# Antibody mutations at an acidic loop of an Acetobacteraceae phage protein

An aspartate in a short loop is the most distinctive residue of this site on a phage protein from Acetobacteraceae. The binder, an antibody Fv, meets it with both heavy and light chains. Every structure and outcome here is computed, with effects on binding inferred from models of the complex rather than measured.

Target: MSYRTDRRRRQINAKGRPMQLMRPDKSASVTVTAYAPPPQAITLEDGVSVAPFAAQIAATDTAAASYTPARGDWLMDNGRRYTVTDAVPVYDGPALSGWSLIAKGVNNDVTSGLG

Starting antibody: VH: QVHLVQSGAEVKKPGASVKVSCKASGYPFTKSVIHWVRQAPGQRLEWMGWINANNGNTRYSQKFQDRVTITRDTSASTAYMELSSLRSEDTAVYYCALTPLYSEVPTLSIWGQGTMVTVSS VL: DIVMTQSPDSLAVSLGERATINCKSSQNLLHSKLGQNFLAWYQQKPGQPPKLLFYWASFRASGVPDRFSGSGSGTDFTLTISSLQAEDVAVYYCHQRLSSPYTFGGGTKVEIK

Co-folded model of the target and the binder:
């Protein structure tokens, strides 16, 4: 385990909380410690406020369970379900250090109201 | 369901003005940004400007800055785009499009049906 | 102004085959604080308004079939249709909203060979 991989794990453990990452068909799941601070809104030029749900997890949690995060996974946070829209691997040199997950809540997608 | 319904087709002479309306339903109008985008026949989409329906702020493309005015009527849930000093090259379909102010999808998500404006002598 | 350049201008693809559409921006589209590329893909069929396919380059909009995928970052972006269907005949546009004016690519017309 590289120094940066271990440092990422320690930072996530210090500020993170347990979440469950799972396939939507429930064929696989893993409990991870995820750092997901309250979304900080970024206001765009037109006044649009963007605050996507973002979570950082250490590679050690997913590797221990032989679980590779993927788009479409469910991320469960204190009873709230999010759908992972992007799972970006984070590397320290050649070594996988963790994952950056971007997710959306079930009721936050205005485009789903089109039918 | 979120809908944007635009006013009907217009035929105008050069030098006139046109005002196109865009009525929102199924989503709070005051929690929206309304963009205006046009498309001349066979050409790419061209962004004209936006209005923040909450506070009335606008931004216009520099190309249209001196001829376009975008307004809103919050009681009618309607945005308007007025283009003055029309030329034949302003012949296009004019679209309105909506971005929610609080959105995980910060792009032009919902589009109106389009309004054909024809400028001919 | 950020110039959006699409290639090819048109392409003809046999049913069930792969279609690949490229988009280049004259400036980096990555928003540094959000860590996302402000690149969207739209599908437009004759007589219809554009329909959102992807936002932030690779995020699928609701109702978009799995055969569509978006990829790329920075200045180079790709829309791929893995197995072309008849209903996919359309013009496809890339679009940036990082910096005003919010510009579109010239479009790529996809046809059945």
């Amino acid at each position: 385990m590289s120094y940066r991989t271990d440092r990422r794990r320690r930072q996530i453990n210090a500020k993170g909380r347990p979440m469950q990452l799972m396939r939507p068909d429930k064929s696989a799941s893993v409990t991870v410690t995820a750092y997901a601070p309250p979304p900080q809104a970024i206001t765009l030029e037109d006044g649009v406020s963007v605050a996507p749900f973002a979570a950082q997890i250490a590679a050690t949690d997913t590797a221990a369970a032989s679980y590779t995060p993927a788009r479409g996974d469910w991320l469960m946070d204190n009873g709230r379900r999010y759908t992972v829209t992007d799972a970006v691997p984070v590397y320290d040199g050649p070594a996988l250090s963790g994952w950056s997950l971007i997710a959306k809540g079930v009721n936050n997608d205005v485009t789903s109201g089109l039918g | 369901q979120v809908h944007l319904v635009q006013s009907g087709a217009e035929v105008k002479k050069p030098g006139a003005s046109v005002k196109v309306s865009c009525k929102a339903s199924g989503y709070p109008f005051t929690k929206s940004v309304i963009h205006w985008v046009r498309q001349a026949p066979g050409q790419r989409l061209e962004w004209m400007g936006w209005i923040n329906a909450n506070n009335g702020n606008t931004r216009y493309s520099q190309k249209f800055q001196d001829r376009v005015t975008i307004t809103r009527d919050t009681s009618a849930s309607t945005a308007y785009m007025e283009l003055s000093s029309l030329r034949s090259e302003d012949t296009a379909v004019y679209y309105c499009a909506l971005t929610p102010l609080y959105s995980e999808v910060p792009t032009l998500s919902i589009w109106g049906q389009g309004t054909m404006v024809t400028v001919s002598s | 102004d950020i110039v959006m350049t699409q290639s090819p201008d048109s392409l003809a693809v046999s049913l069930g085959e792969r279609a690949t559409i490229n988009c280049k921006s004259s400036q980096n589209l990555l928003h540094s604080k959000l860590g996302q590329n402000f690149l969207a893909w739209y599908q437009q069929k004759p007589g219809q308004p554009p329909k959102l396919l992807f936002y932030w380059a690779s995020f699928r909009a609701s109702g978009v079939p799995d055969r569509f995928s978006g990829s790329g970052s920075g200045t180079d972006f790709t829309l791929t249709i893995s197995s072309l269907q008849a209903e996919d005949v359309a013009v496809y546009y890339c679009h940036q909203r990082l910096s005003s004016p919010y510009t579109f690519g010239g479009g790529t017309k996809v046809e059945i060979k």

Numbering runs sequentially along each chain. In the starting model, target D46 forms a salt bridge with light R97 and hydrogen bonds with heavy H35 and, through its backbone, heavy N52. Its neighbour E45 pairs with heavy R59 and light Y102. Heavy CDR3 lies against target residues G47 to V50, while light CDR1 and CDR2 cover target I42, L44, V50 and P52. Each candidate is built on the working design, the best so far, and compared with it.

## 1. Heavy I110H, light S32E and light Q36E

This triple mutant outperforms the starting antibody in silico and becomes the working design. Light Q36 only grazes target I102, whereas E36 forms a salt bridge with target K104, hydrogen-bonds to T85 and packs against both. Light position 32 has no steady contact in either form, and heavy H110 gives up packing on target L114 for a faint touch on T111.

An acid facing a lysine is the likeliest source of the gain, but it is not tested alone. The pose also shifts, bringing light W56 onto target K104 and light F59 onto target R71, and costing heavy E104 its hydrogen bond to target N108.

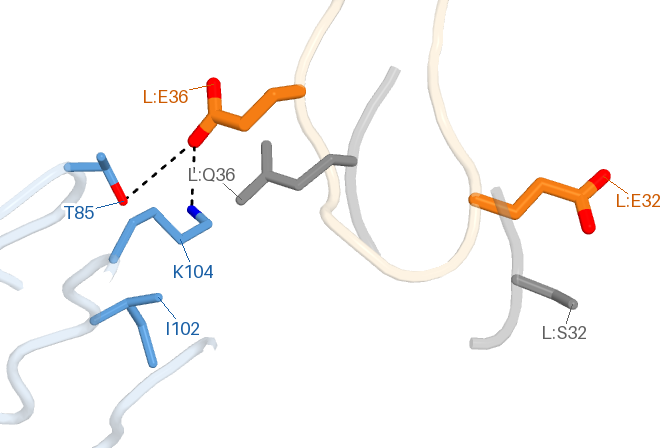
Light Q36E and S32E with target T85, I102 and K104; close-ups show old side chains in gray, new ones in orange and target residues in blue. These views use one predicted model apiece and draw its polar contacts as dashes; the text counts only contacts that most of the models share.

## 2. Light F59Y

The candidate underperforms in silico and is set aside. In CDR2, light F59 packs against target R71 and T85. Tyrosine adds only a hydroxyl, which may be hard to accommodate there, but the variant cannot be placed reliably, so the cause is uncertain.

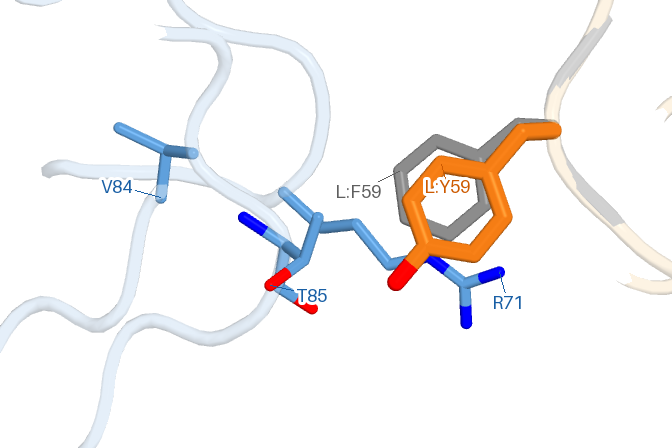
Light F59Y laid onto the earlier design's pose, with target R71, V84 and T85.

## 3. Light Y102W

Tryptophan performs about as well as tyrosine in silico, and the working design stands. Light Y102, in CDR3, packs on target E45 and hydrogen-bonds to it; W102 merely brushes E45 and D46. The hydrogen bond appears dispensable, perhaps because E45 has other partners.

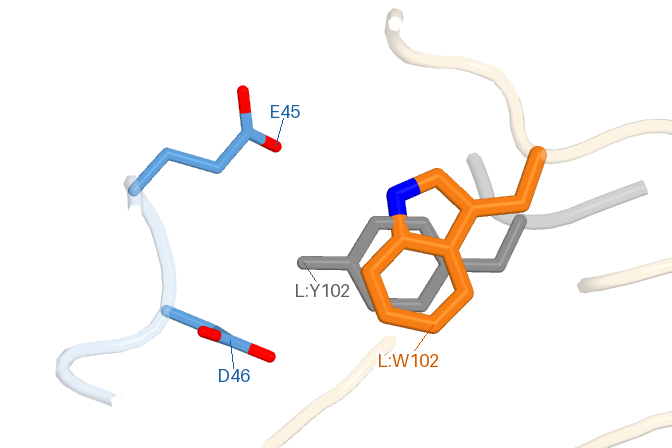
Light Y102W with target E45 and D46.

## 4. Heavy S103I

This mutation makes little computed difference and is not kept. Heavy S103, in CDR3, lightly touches target V48 to V50, V106 and N107. Isoleucine is just as loose against target S49, V106 and L114, so its extra hydrophobic surface seems to find nothing to fill. Light Y102 also stops packing on target E45.

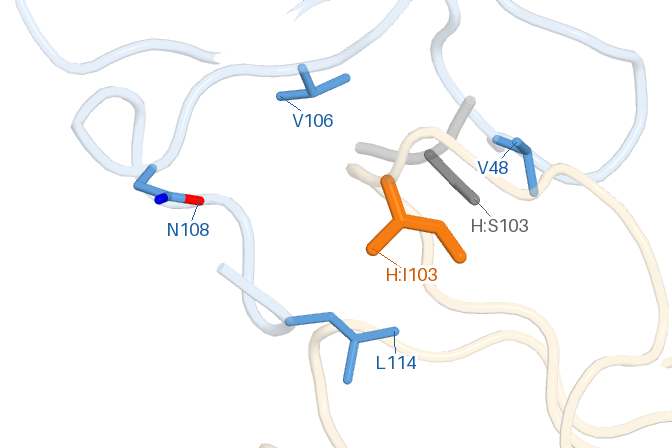
Heavy S103I with target V48, V106, N108 and L114.

## 5. Heavy W50H and Y102N

In silico, the pair is level with the working design, which is retained. In CDR2, heavy W50 covers target E45 and D46, while the smaller histidine covers only D46. In CDR3, heavy position 102 moves from target S49 to N107. New hydrogen bonds from light S100 to target E45 may offset the lost aromatic packing.

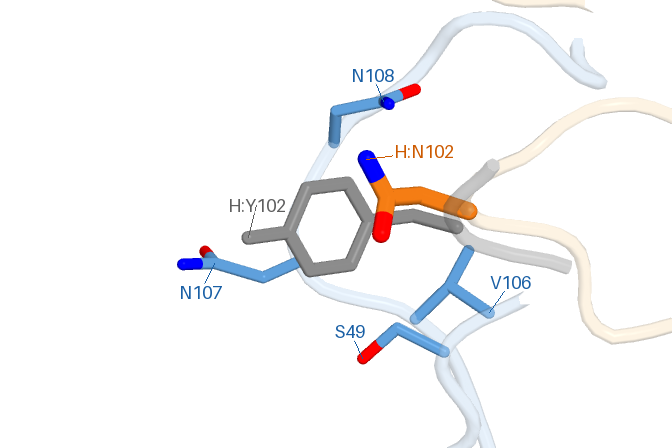
Heavy Y102N with target S49, V106, N107 and N108.

## 6. Heavy Y102E and light F59L

Together these outperform the working design in silico by a wide margin, and both are carried forward. Heavy E102 packs on target V106, where tyrosine lay on S49. Light L59 keeps target R71 but releases T85, and light W56 gains a backbone hydrogen bond with R71.

The smaller leucine may let light CDR2 settle closer, and glutamate may suit a surface with several basic residues, although it forms no salt bridge. Neither mutation can be credited separately.

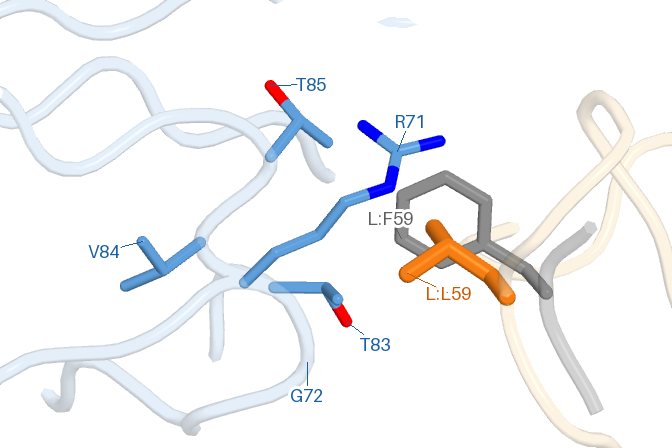
Light F59L with target R71, G72, T83, V84 and T85.

## 7. Heavy T99I

Isoleucine outperforms threonine in silico and joins the working design. Both pack on target V48 from the base of heavy CDR3. Replacing a hydroxyl with hydrocarbon, while keeping the branched shape, plausibly makes a better match for valine. The model also restores the hydrogen bond from heavy H35 to target D46, which had lapsed, and adds packing of light L59 on target T83.

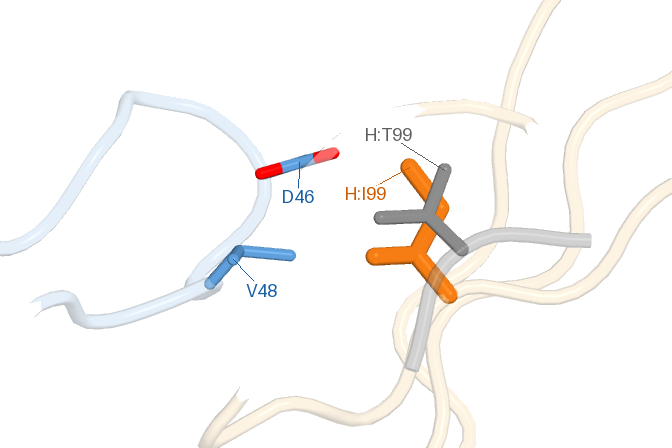
Heavy T99I with target D46 and V48.

## 8. Heavy N57D

The computed result is essentially unchanged, and the mutation is dropped. Neither residue at this CDR2 position has a steady target contact, so the added charge apparently has little to act on.

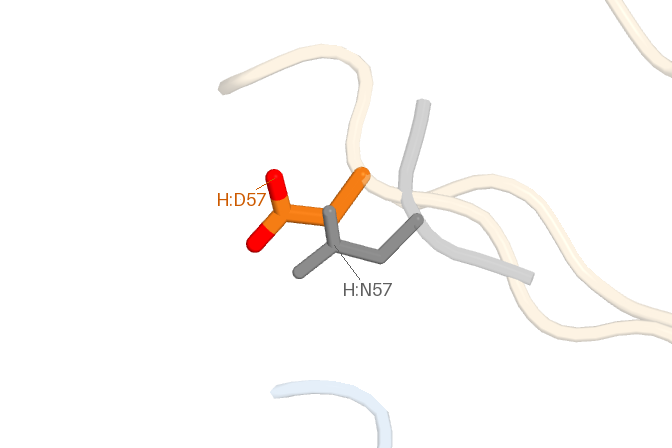
Heavy N57D, with no target residue close enough to draw.

## 9. Heavy N54D and light Y102F

The candidate roughly matches the working design in silico and does not replace it. Heavy position 54, in CDR2, stays clear of the target. Light F102 cannot hydrogen-bond to target E45 but packs on E45 and D46, again suggesting that the hydroxyl is optional. Contacts around the loop rearrange: heavy H35 now bonds to the backbone of target D46, heavy N52 loses its bond, and heavy V33 moves to target G47.

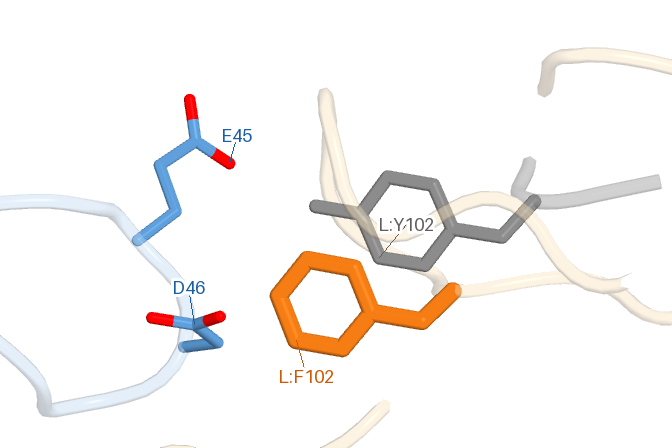
Light Y102F with target E45 and D46.

## 10. Heavy P100K and V105P

These CDR3 mutations are about neutral in silico and are not adopted. Heavy P100 only skims target V48, K100 has no steady contact, and position 105 has none before or after. Heavy L101 loses its backbone hydrogen bond with target S49, and heavy E102 and P106 lose their packing on target V106 and V50. The contacts do not explain why this costs so little.

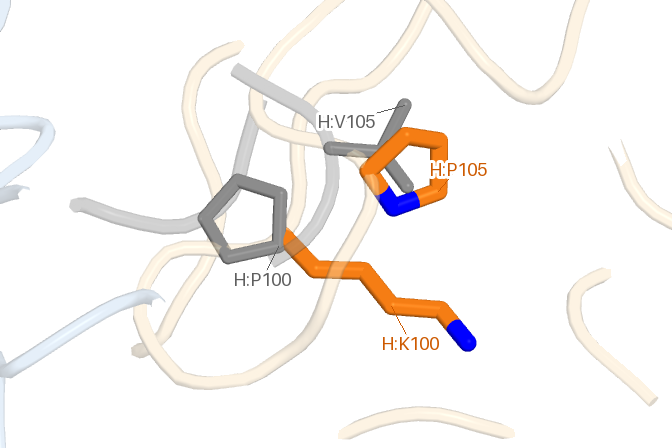
Heavy P100K and V105P, with no target residue close enough to draw.

## 11. Heavy E102H and light L34I

The double mutant underperforms severely in silico and is discarded. Heavy H102 hydrogen-bonds to target S49 but gives up the negative charge and the packing on target V106. In CDR1, light I34 retains leucine's contacts with target I42, V50 and K104, including the backbone hydrogen bond, but misses P52. Either the lost acid or isoleucine's different branching could be responsible.

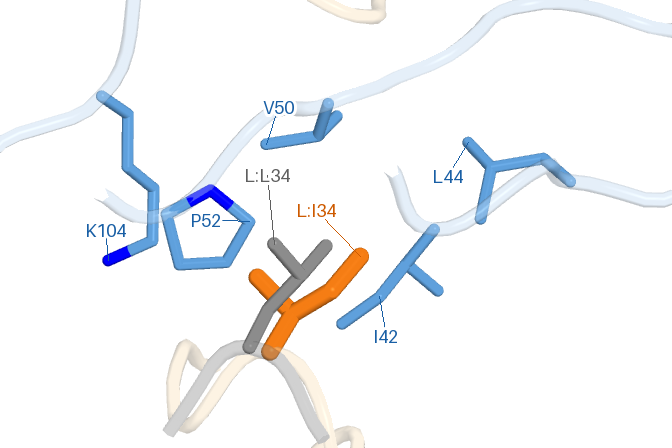
Light L34I with target I42, L44, V50, P52 and K104.

## 12. Light F38L

Leucine underperforms phenylalanine in silico, so F38 stays. The ring packs on target L44 from light CDR1, whereas leucine scarcely reaches it. Light L34 also loses target P52, and new packing of light K33 on target I42 evidently does not compensate. This hydrophobic patch seems to need the ring's reach.

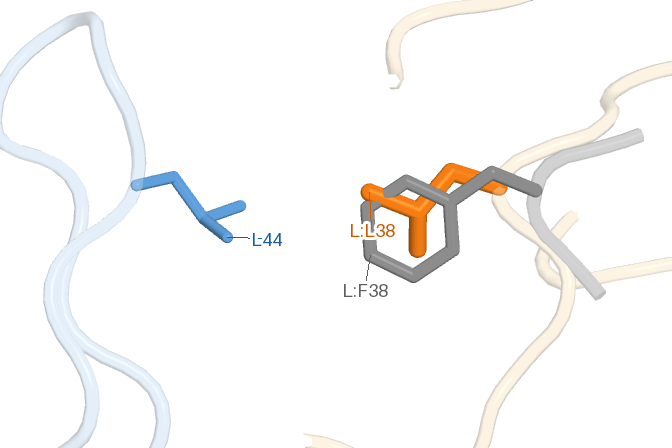
Light F38L with target L44.

## 13. Heavy L101M, light E36F and light L59F

This combination strongly underperforms in silico and is rejected. Light F36 still packs on target T85 and K104 but cannot make glutamate's salt bridges with R71 and K104 or its hydrogen bond to T85. Light F59 leaves target R71 and lies on T83, T85 and K104. Heavy M101 keeps the backbone bond with target S49 but loses packing on G47.

The pose shifts, and further contacts disappear, including the salt bridge from heavy E104 to target R81 and the backbone bond from light L34 to target K104. Lost charge pairing is a plausible cause, though all three mutations may contribute.

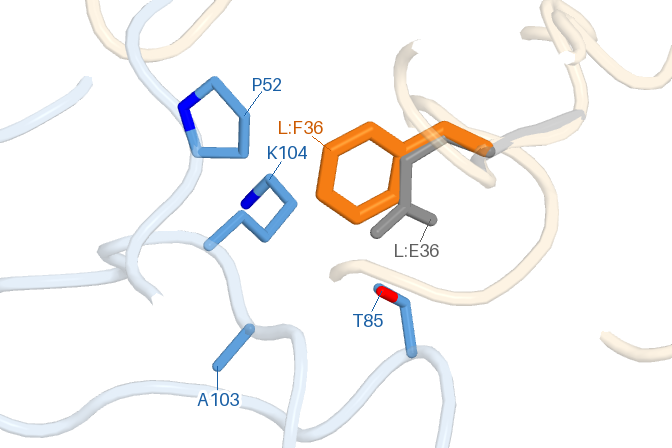
Light E36F with target P52, T85, A103 and K104, the old binder laid onto the new pose.

## 14. Heavy P100E, light Y55I and light L59W

Again the candidate underperforms by a large margin in silico, leaving the working design intact. Heavy E100 skims target V48 as proline does, and light I55, in the framework, loses a faint contact with target T83. Light W59 trades target R71 and T83 for K104, while light E36 and W56 both stop packing on target T85. Crowding by tryptophan would fit the other results at light 59, but it is not isolated here.

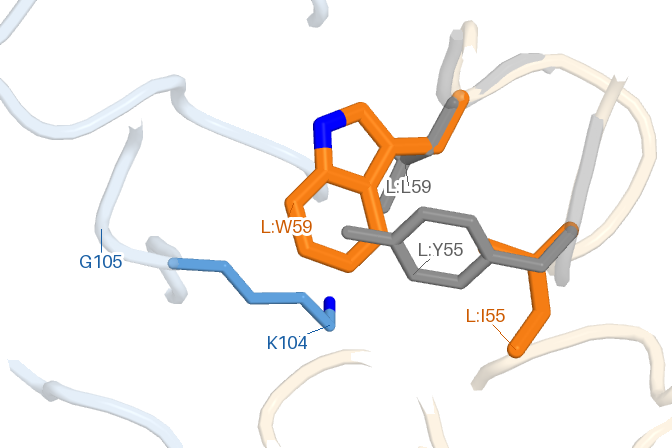
Light L59W and Y55I with target K104 and G105, the old binder laid onto the new pose.

## The resulting design

Candidate 7 is the best overall, carrying heavy T99I, Y102E and I110H with light S32E, Q36E and F59L. It far outperforms the starting antibody in silico, and its predicted interface is moderately confident.

Final antibody: VH: QVHLVQSGAEVKKPGASVKVSCKASGYPFTKSVIHWVRQAPGQRLEWMGWINANNGNTRYSQKFQDRVTITRDTSASTAYMELSSLRSEDTAVYYCALIPLESEVPTLSHWGQGTMVTVSS VL: DIVMTQSPDSLAVSLGERATINCKSSQNLLHEKLGENFLAWYQQKPGQPPKLLFYWASLRASGVPDRFSGSGSGTDFTLTISSLQAEDVAVYYCHQRLSSPYTFGGGTKVEIK

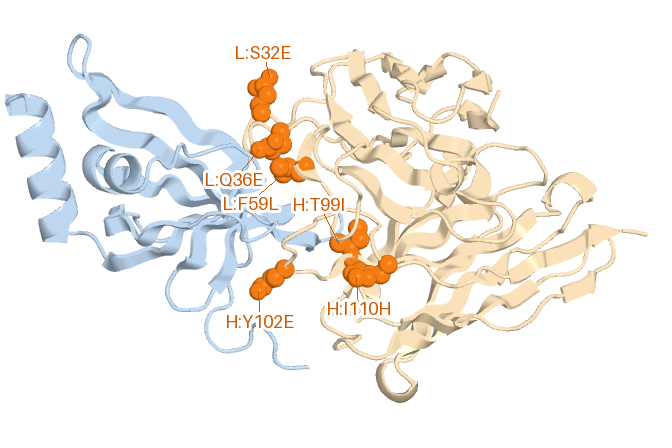
The whole final complex, with the target pale blue, the binder pale orange and side chains that differ from the start as orange spheres.

## What the predictions favor

The models favor complementary charge in two regions. Target E45 and D46 take basic partners at heavy R59 and light R97, supported by heavy H35 and N52. Target R71 and K104 take an acid at light 36, and target R81 takes one at heavy 104. Glutamate is also favored at heavy 102, although that evidence comes only from combined mutations.

The target's hydrophobic residues call for well-fitted nonpolar side chains: isoleucine at heavy 99 on V48, phenylalanine at light 38 on L44, and leucine at light 34 across I42, V50 and P52. Beside target R71, light W56 and a compact leucine at light 59 appear to suit the surface.

The predictions argue against shrinking light F38 and, less directly, against removing the acids at light 36 and heavy 102 or placing bulky aromatics at light 59. Light 102 tolerates all three aromatics tried, and the mutations at heavy 54, 57, 103 and 105, which have little or no target contact, bring no predicted benefit.